Client: My target is a bacterial class I SAM-dependent methyltransferase: MSIYDNVGSDFDSMRNHVGVKDILEQVNVLGNEIRVLDLGCGTGHPIAKAISPVVNQYRGIDNSQPMLDAYMKNVQDADCVLMEMSELELISGQWDFIFSWGAICHLPIEQQKKTMSVVSSLLKPGGRFLFTSGKDADECTGKVGQYTVYHYSMGRRAYVEFLNENEMALIDARFSEGDFYVYTFRKGME

My starting minibinder has 63 residues: MFERFEEVLQKMFDSKDDDDFEEHLEEFLRLFENEHDDLSSMQYDIIQTLFMMIVLDFDAQNQ

Computed backbone of the complex, before any changes:
Amino acid sequence: MSIYDNVGSDFDSMRNHVGVKDILEQVNVLGNEIRVLDLGCGTGHPIAKAISPVVNQYRGIDNSQPMLDAYMKNVQDADCVLMEMSELELISGQWDFIFSWGAICHLPIEQQKKTMSVVSSLLKPGGRFLFTSGKDADECTGKVGQYTVYHYSMGRRAYVEFLNENEMALIDARFSEGDFYVYTFRKGME
Amino acid sequence: MFERFEEVLQKMFDSKDDDDFEEHLEEFLRLFENEHDDLSSMQYDIIQTLFMMIVLDFDAQNQ
């Protein structure tokens, strides 16, 4: 049994509900017969585990094989792809709901913009994009050993301006559980 | 407070065996339980991400 099997469960318990209510709210609005794409799905806990059983299709992407190994243990009948967000254009089809919880904000701003542009092309008319980032324009960095992790935010005004240019209009932006700042956008009707 | 989280994560990163790692992991979880409210959402995201990277790295070394 790997150390991750023991430690990952402890870590997941620290945030056992965060995000589930926010995502379920969108499912309730859009209906259960939807296709959902989870960008940076991690271990699938708590969100994918809770949501995948109540939608028609749930697909996760993550660039970490160890994360996806855990995802496949946590999510019943798991559907996931090992993929960088920079490669998102390789995903086919039209999606009702695409979201990124605690993930897209770790990309440099130019990569966020590229990903969001692709998100727009993957969404059905009236589909929704939800993501977490900062309320204000800012950046923060953490370093331990060889690892450096960034958090980049353009801030609310700039996200709205950029996503408007990509056929998406702001529905809501608010603080939610765990002090995550959650943006929700809707793609225009044809 | 962010620096305290980084310090404990550094101990986890530097751990040489399972017993060391588990000791520092317990220290991290206790710090998180008691003090995570003092982190901004951006800092919180970073700490969670670093934590998972360190866990996965330690697990890979002990395969």

Where does it sit?

Consultant: Every structure and outcome here is computed, not measured. The binder's third helix lies between the target's helical face, around Tyr4 and Phe11, and its strands spanning Cys140 to His151. Binder helix 1 also meets those strands, while helix 2 meets the helical face.

Client: The first trial is p.Leu50Lys. In helix 3, Leu50 rests against target Gly142, Val144, Tyr147 and Val149.

Consultant: It ranks far lower, with no reliable placement on the target. Burying a charge against this hydrophobic patch is probably costly. The start remains the running best.

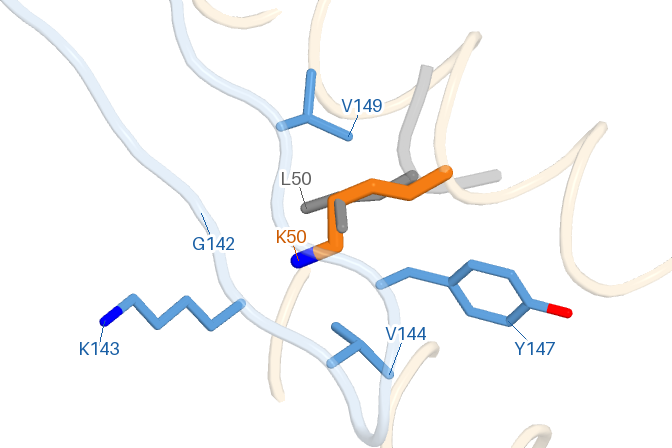
Here p.Leu50Lys appears near target Val144, Tyr147 and Val149, with the old side chain gray, the new orange and target residues blue. The close-ups each come from a single predicted structure, whose polar contacts are dashed; the text counts only contacts that most of the models share.

Client: What about p.Glu6Tyr+p.Ile46Ser+p.Leu50Tyr+p.Leu56Met? Glu6 hydrogen-bonds to target Lys143's backbone, Ile46 and Leu50 cover the strands, and Leu56 meets target Tyr4, Pro66 and Met67.

Consultant: This ranks far worse, leaving the complex uncertain. Disrupted strand packing is plausible, though no replacement is isolated.

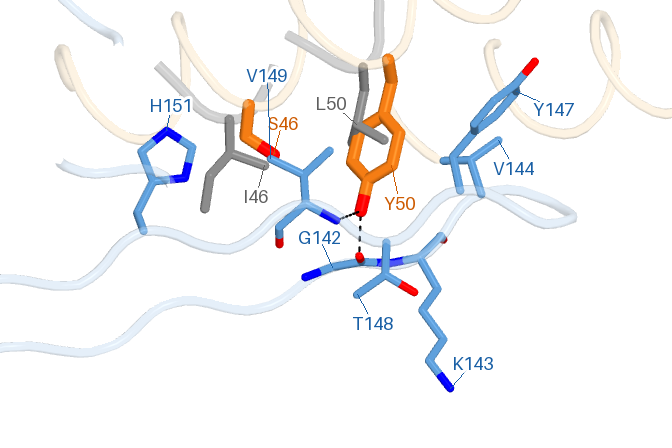
The replacements p.Ile46Ser+p.Leu50Tyr beside target Val144, Val149 and His151.

Client: And p.Ile46Leu+p.Phe51Trp? Ile46 touches target Cys140, Thr141 and Val149 through His151; binder Phe51 touches target Val7 and Phe11.

Consultant: The pair ranks lower. Both keep their partners, although binder Met52 loses target Phe11. Altered branching or a larger ring may fit less well.

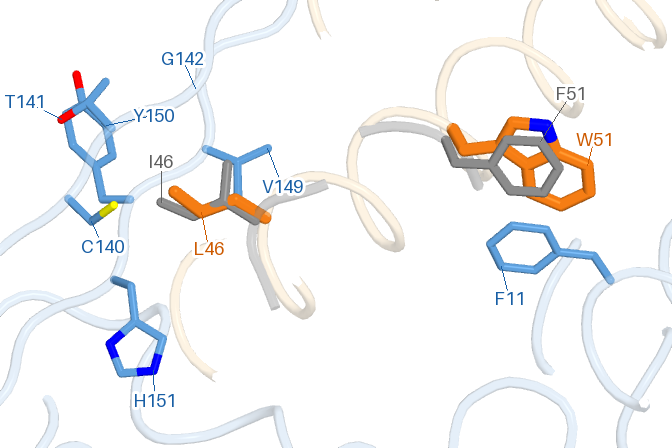
A view of p.Ile46Leu+p.Phe51Trp with target Phe11, Cys140 and Val149.

Client: Next is p.Phe13His+p.Tyr44His+p.Leu50Asn+p.Leu56Lys. Besides both leucines, it changes Phe13, on target Val144, Gly145 and Tyr147, and binder Tyr44, hydrogen-bonded to target Arg15.

Consultant: It ranks far worse, and no dependable arrangement emerges. Making so much of the contact surface polar probably sacrifices hydrophobic burial.

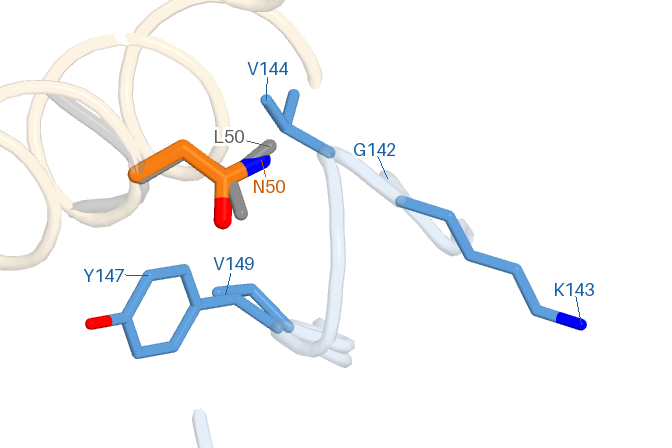
The replacement p.Leu50Asn near target Val144, Tyr147 and Val149.

Client: How does p.Glu6Met+p.Leu56Ile fare? Glu6 has that backbone bond, and Leu56 sits against target Tyr4, Pro66 and Met67.

Consultant: It ranks higher and becomes the running best. Met6 lies on target Gly142 and Lys143, while binder Ile56 keeps leucine's partners and adds target Thr43. Nonpolar packing may outweigh lost hydrogen bonding, but either replacement could be responsible.

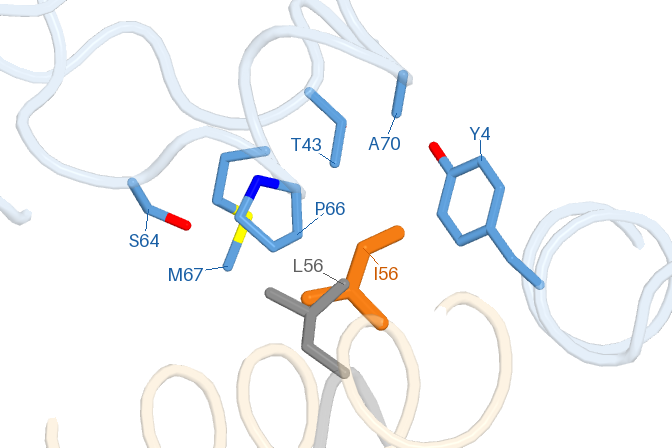
A view of p.Leu56Ile among target Tyr4, Thr43, Pro66 and Met67.

Client: Then p.Gln10Trp+p.Phe13Tyr+p.Glu33Phe+p.Asp45Thr? Gln10 grazes target Val144, which binder Phe13 covers. Binder Glu33 brushes target Met14, and binder Asp45 hydrogen-bonds to target His106.

Consultant: It ranks about the same and is not kept. Tyr13 bonds to target Gln146's backbone and the other new rings add packing, but binder Thr45 lacks aspartate's bond. Gains and losses may cancel.

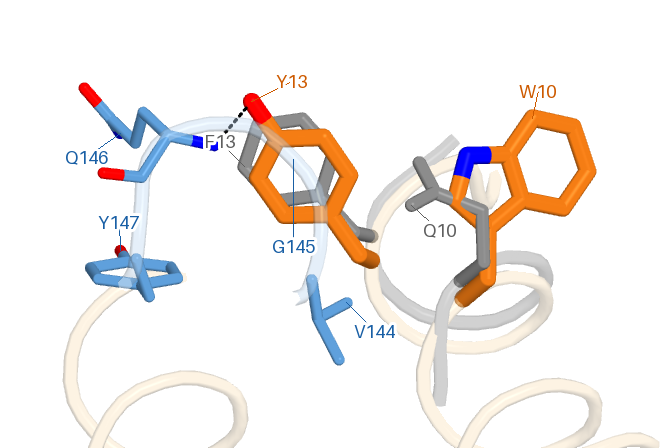
The replacements p.Gln10Trp+p.Phe13Tyr along target Val144 through Tyr147.

Client: What of p.Met42His? Early in helix 3, Met42 contacts target Asp138, Glu139, Cys140 and His151.

Consultant: That ranks worse. His42 touches only target Gly134 and His151. Its rigid, polar ring may suit this spot poorly; the lost contacts need not be the cause.

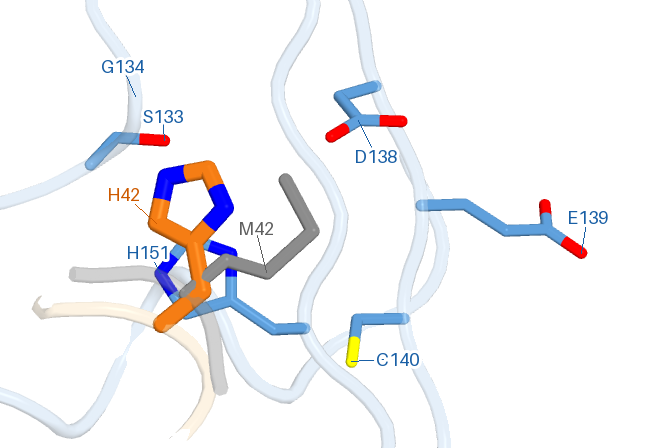
A view of p.Met42His near target Gly134, Cys140 and His151.

Client: And p.Asp45Lys+p.Phe51Lys? Asp45 sits among target His106, His151 and Phe180, and binder Phe51 against target Phe11.

Consultant: The design ranks far lower. Lys45 retains only target Phe180, while binder Lys51 still reaches target Phe11. Long, positive side chains probably suit one or both aromatic surroundings badly.

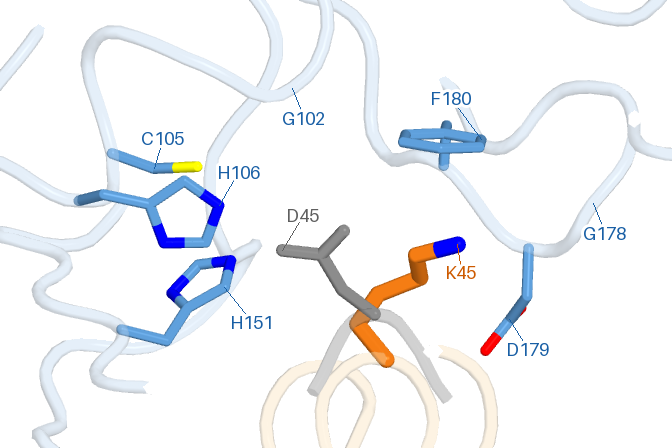
The replacement p.Asp45Lys among target His106, His151 and Phe180.

Client: Consider p.Phe13Trp+p.Ser41Asn+p.Asp45Tyr+p.Gln48Trp. Phe13 and Asp45 sit as before, Ser41 touches target Asp179, and binder Gln48 skims target Phe11 and Phe180.

Consultant: It ranks far worse, despite new hydrogen bonds from Asn41 to target Asp179's backbone and from binder Tyr45 to target Thr132. The bond to target His106 disappears. Crowding is possible, but the contacts don't settle it.

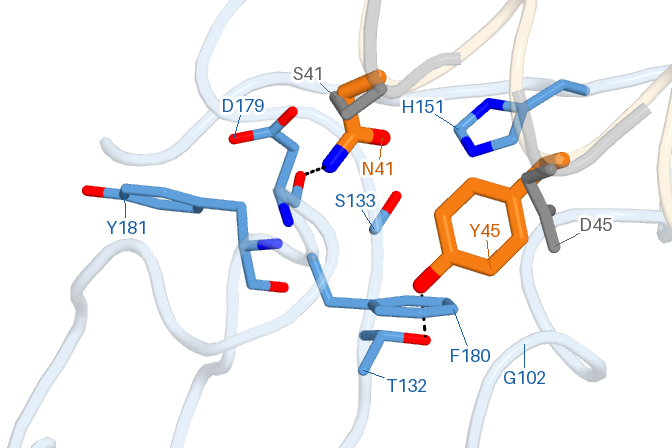
A view of p.Ser41Asn+p.Asp45Tyr with target Thr132, Asp179 and Phe180.

Client: What about p.Leu9Met? In helix 1, Leu9 scarcely reaches target Val144.

Consultant: This ranks better and is carried forward. Met9 settles against that valine, and binder Gln10 regains a hydrogen bond to target Gly145's backbone. The longer, flexible side chain probably seats the helix more snugly.

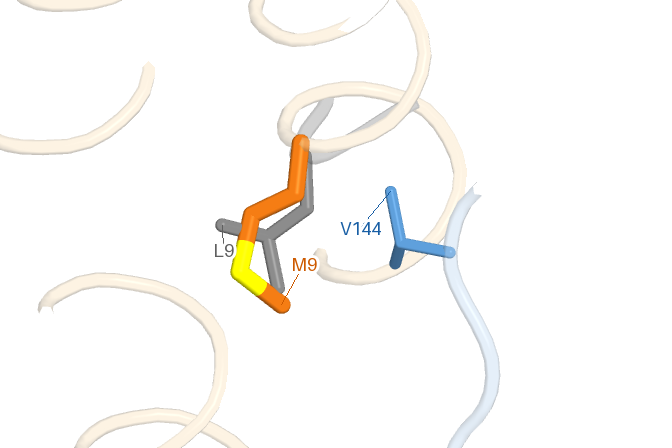
The replacement p.Leu9Met beside target Val144.

Client: And p.Met53Gln, where Met53 leans on target Tyr147?

Consultant: The ranking hardly moves, so methionine stays. Gln53 keeps that contact, suggesting that a polar side chain of similar length serves here.

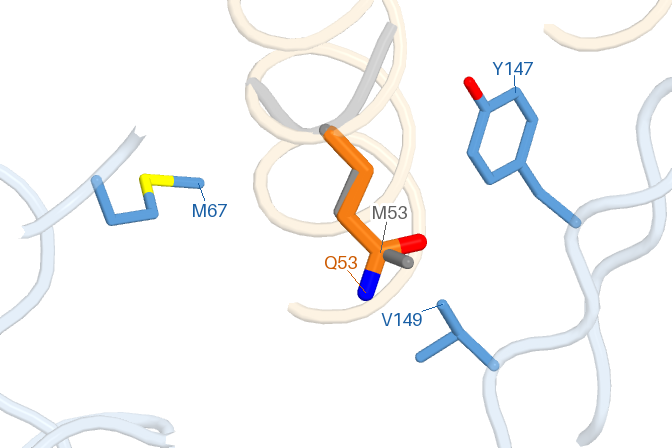
A view of p.Met53Gln with target Met67, Tyr147 and Val149.

Client: How about p.Phe32Tyr? In helix 2, Phe32 meets target Phe11 and Arg15.

Consultant: It ranks about level and is set aside. Tyr32 touches target Phe11 and Met14; the added hydroxyl seems tolerated without offering anything.

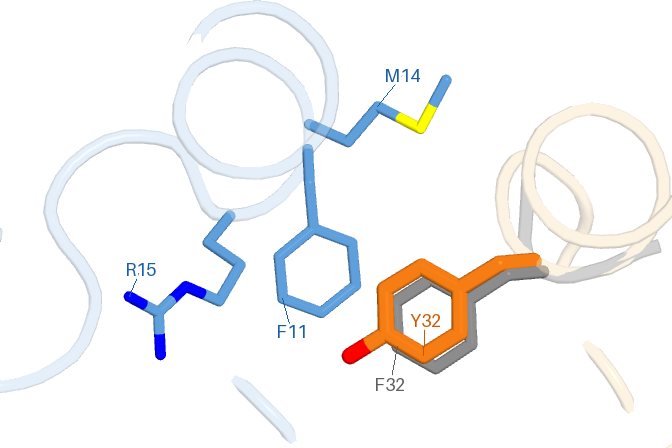
The replacement p.Phe32Tyr near target Phe11, Met14 and Arg15.

Client: Next, p.Ile46Pro. Ile46 currently covers target Cys140, Thr141, Val149 and His151.

Consultant: That trial ranks far lower. Pro46 keeps only the latter two partners. Proline is shorter and lacks a backbone amide hydrogen, so it probably distorts helix 3 as well as reducing packing.

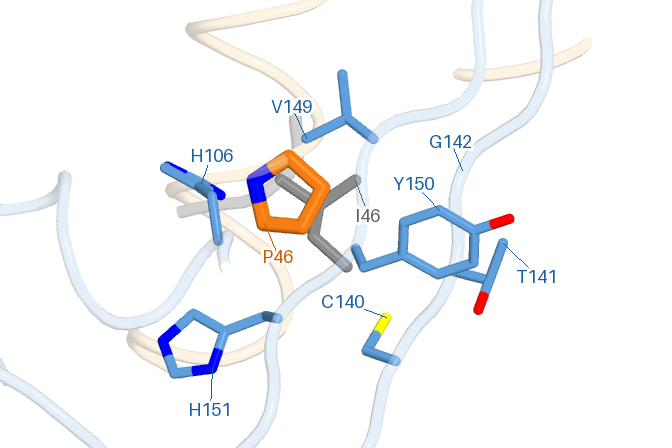
A view of p.Ile46Pro with target Cys140, Thr141, Val149 and His151.

Client: And p.Phe28Leu+p.Ile46Glu+p.Leu50Tyr+p.Phe51Ala? Phe28 brushes target Phe11, binder Ile46 and Leu50 cover the strands, and Phe51 meets target Val7 and Phe11.

Consultant: It ranks far worse, without a trustworthy model of the complex. Charge and bulk at the strands, plus lost rings at the helical face, may spoil both sides.

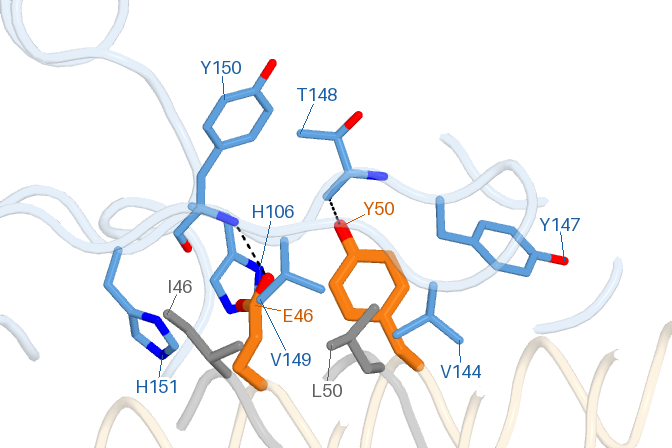
The replacements p.Ile46Glu+p.Leu50Tyr near target Tyr147, Val149 and His151.

Client: What about p.Ser41Arg+p.Met42Ala? Ser41 touches target Asp179; binder Met42 touches target Asp138 through Cys140, and His151.

Consultant: The pair ranks about even with the running best, which stands. Arg41 bonds to target Gly178's backbone, while binder Ala42 keeps only target His151. Either methionine's reach is dispensable or arginine compensates.

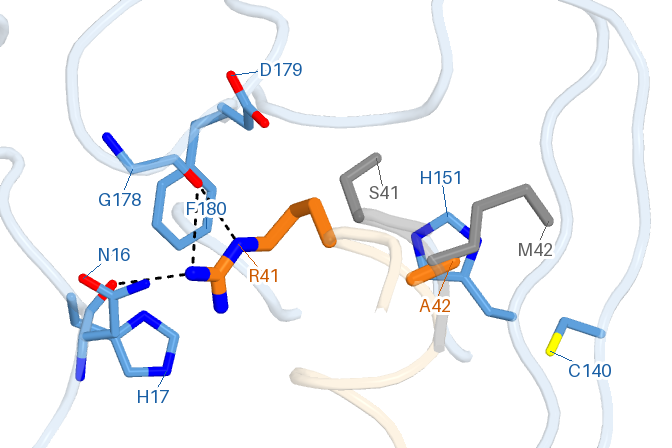
A view of p.Ser41Arg+p.Met42Ala with target His151, Gly178 and Asp179.

Client: And p.Met6Leu+p.Asp19Glu+p.Glu22Leu+p.Met42Ala? Met6 now only grazes target Gly142 through Val144. Binder Asp19 has no consistent partner, Glu22 meets target Ile3, and binder Met42 sits as before.

Consultant: This ranks higher and becomes the running best. Binder Leu6, Leu22 and Ala42 rest on target Gly142, Ile3 and His151, respectively, while binder Glu19 stays unengaged. Leucine may suit those nonpolar contacts better, but no single replacement can take the credit.

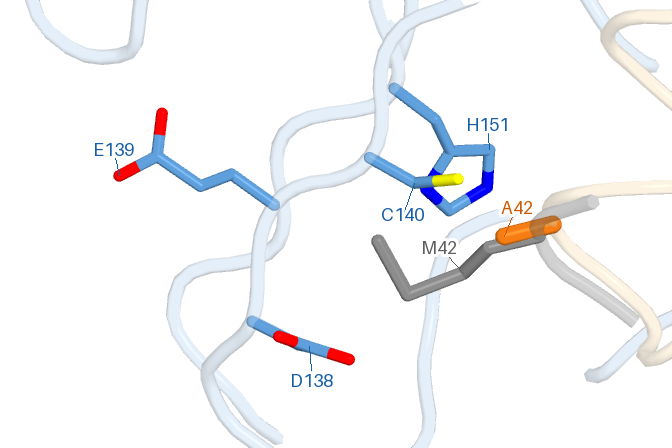
The replacement p.Met42Ala near target Asp138, Glu139, Cys140 and His151.

Client: Which design is best overall?

Consultant: That one, which ranks far better than the start and has a confidently predicted interface. It carries p.Glu6Leu+p.Leu9Met+p.Asp19Glu+p.Glu22Leu+p.Met42Ala+p.Leu56Ile.

Its sequence is: MFERFLEVMQKMFDSKDDEDFLEHLEEFLRLFENEHDDLSSAQYDIIQTLFMMIVIDFDAQNQ

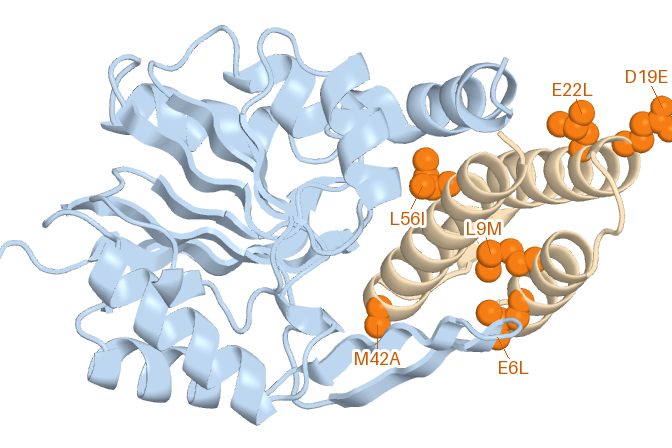
The whole final complex, with the target pale blue, the binder pale orange and side chains differing from the start as orange spheres.

Client: So what does this target want from a binder?

Consultant: The predictions favor a well-fitted hydrophobic face on helix 3. Binder Ile46 and Leu50 supply aliphatic side chains to the strands around target Val149, while binder Phe51, Met52 and Ile56 cover the region of target Tyr4, Phe11 and Pro66. Alongside, they favor binder Met9 on target Val144, the only gain traced to a single replacement, with binder Phe13 nearby. Leucines at binder positions 6 and 22 are favored only as part of a group.

Modelled hydrogen bonds complete the interface, linking binder Asp45, Gln48, Asp57 and Asp59 to target His106, Arg15, Tyr147 and Ser2, respectively, though none is tested alone. Binder position 45 seems to prefer a compact polar residue, while 32 tolerates tyrosine, 42 alanine and 53 glutamine.

The predictions disfavor lysine at 50, proline at 46 and histidine at 42. Every combination altering 46, 50 or 51, or placing lysine or tyrosine at 45, also ranks lower. Extra contacts alone do not ensure better predicted binding.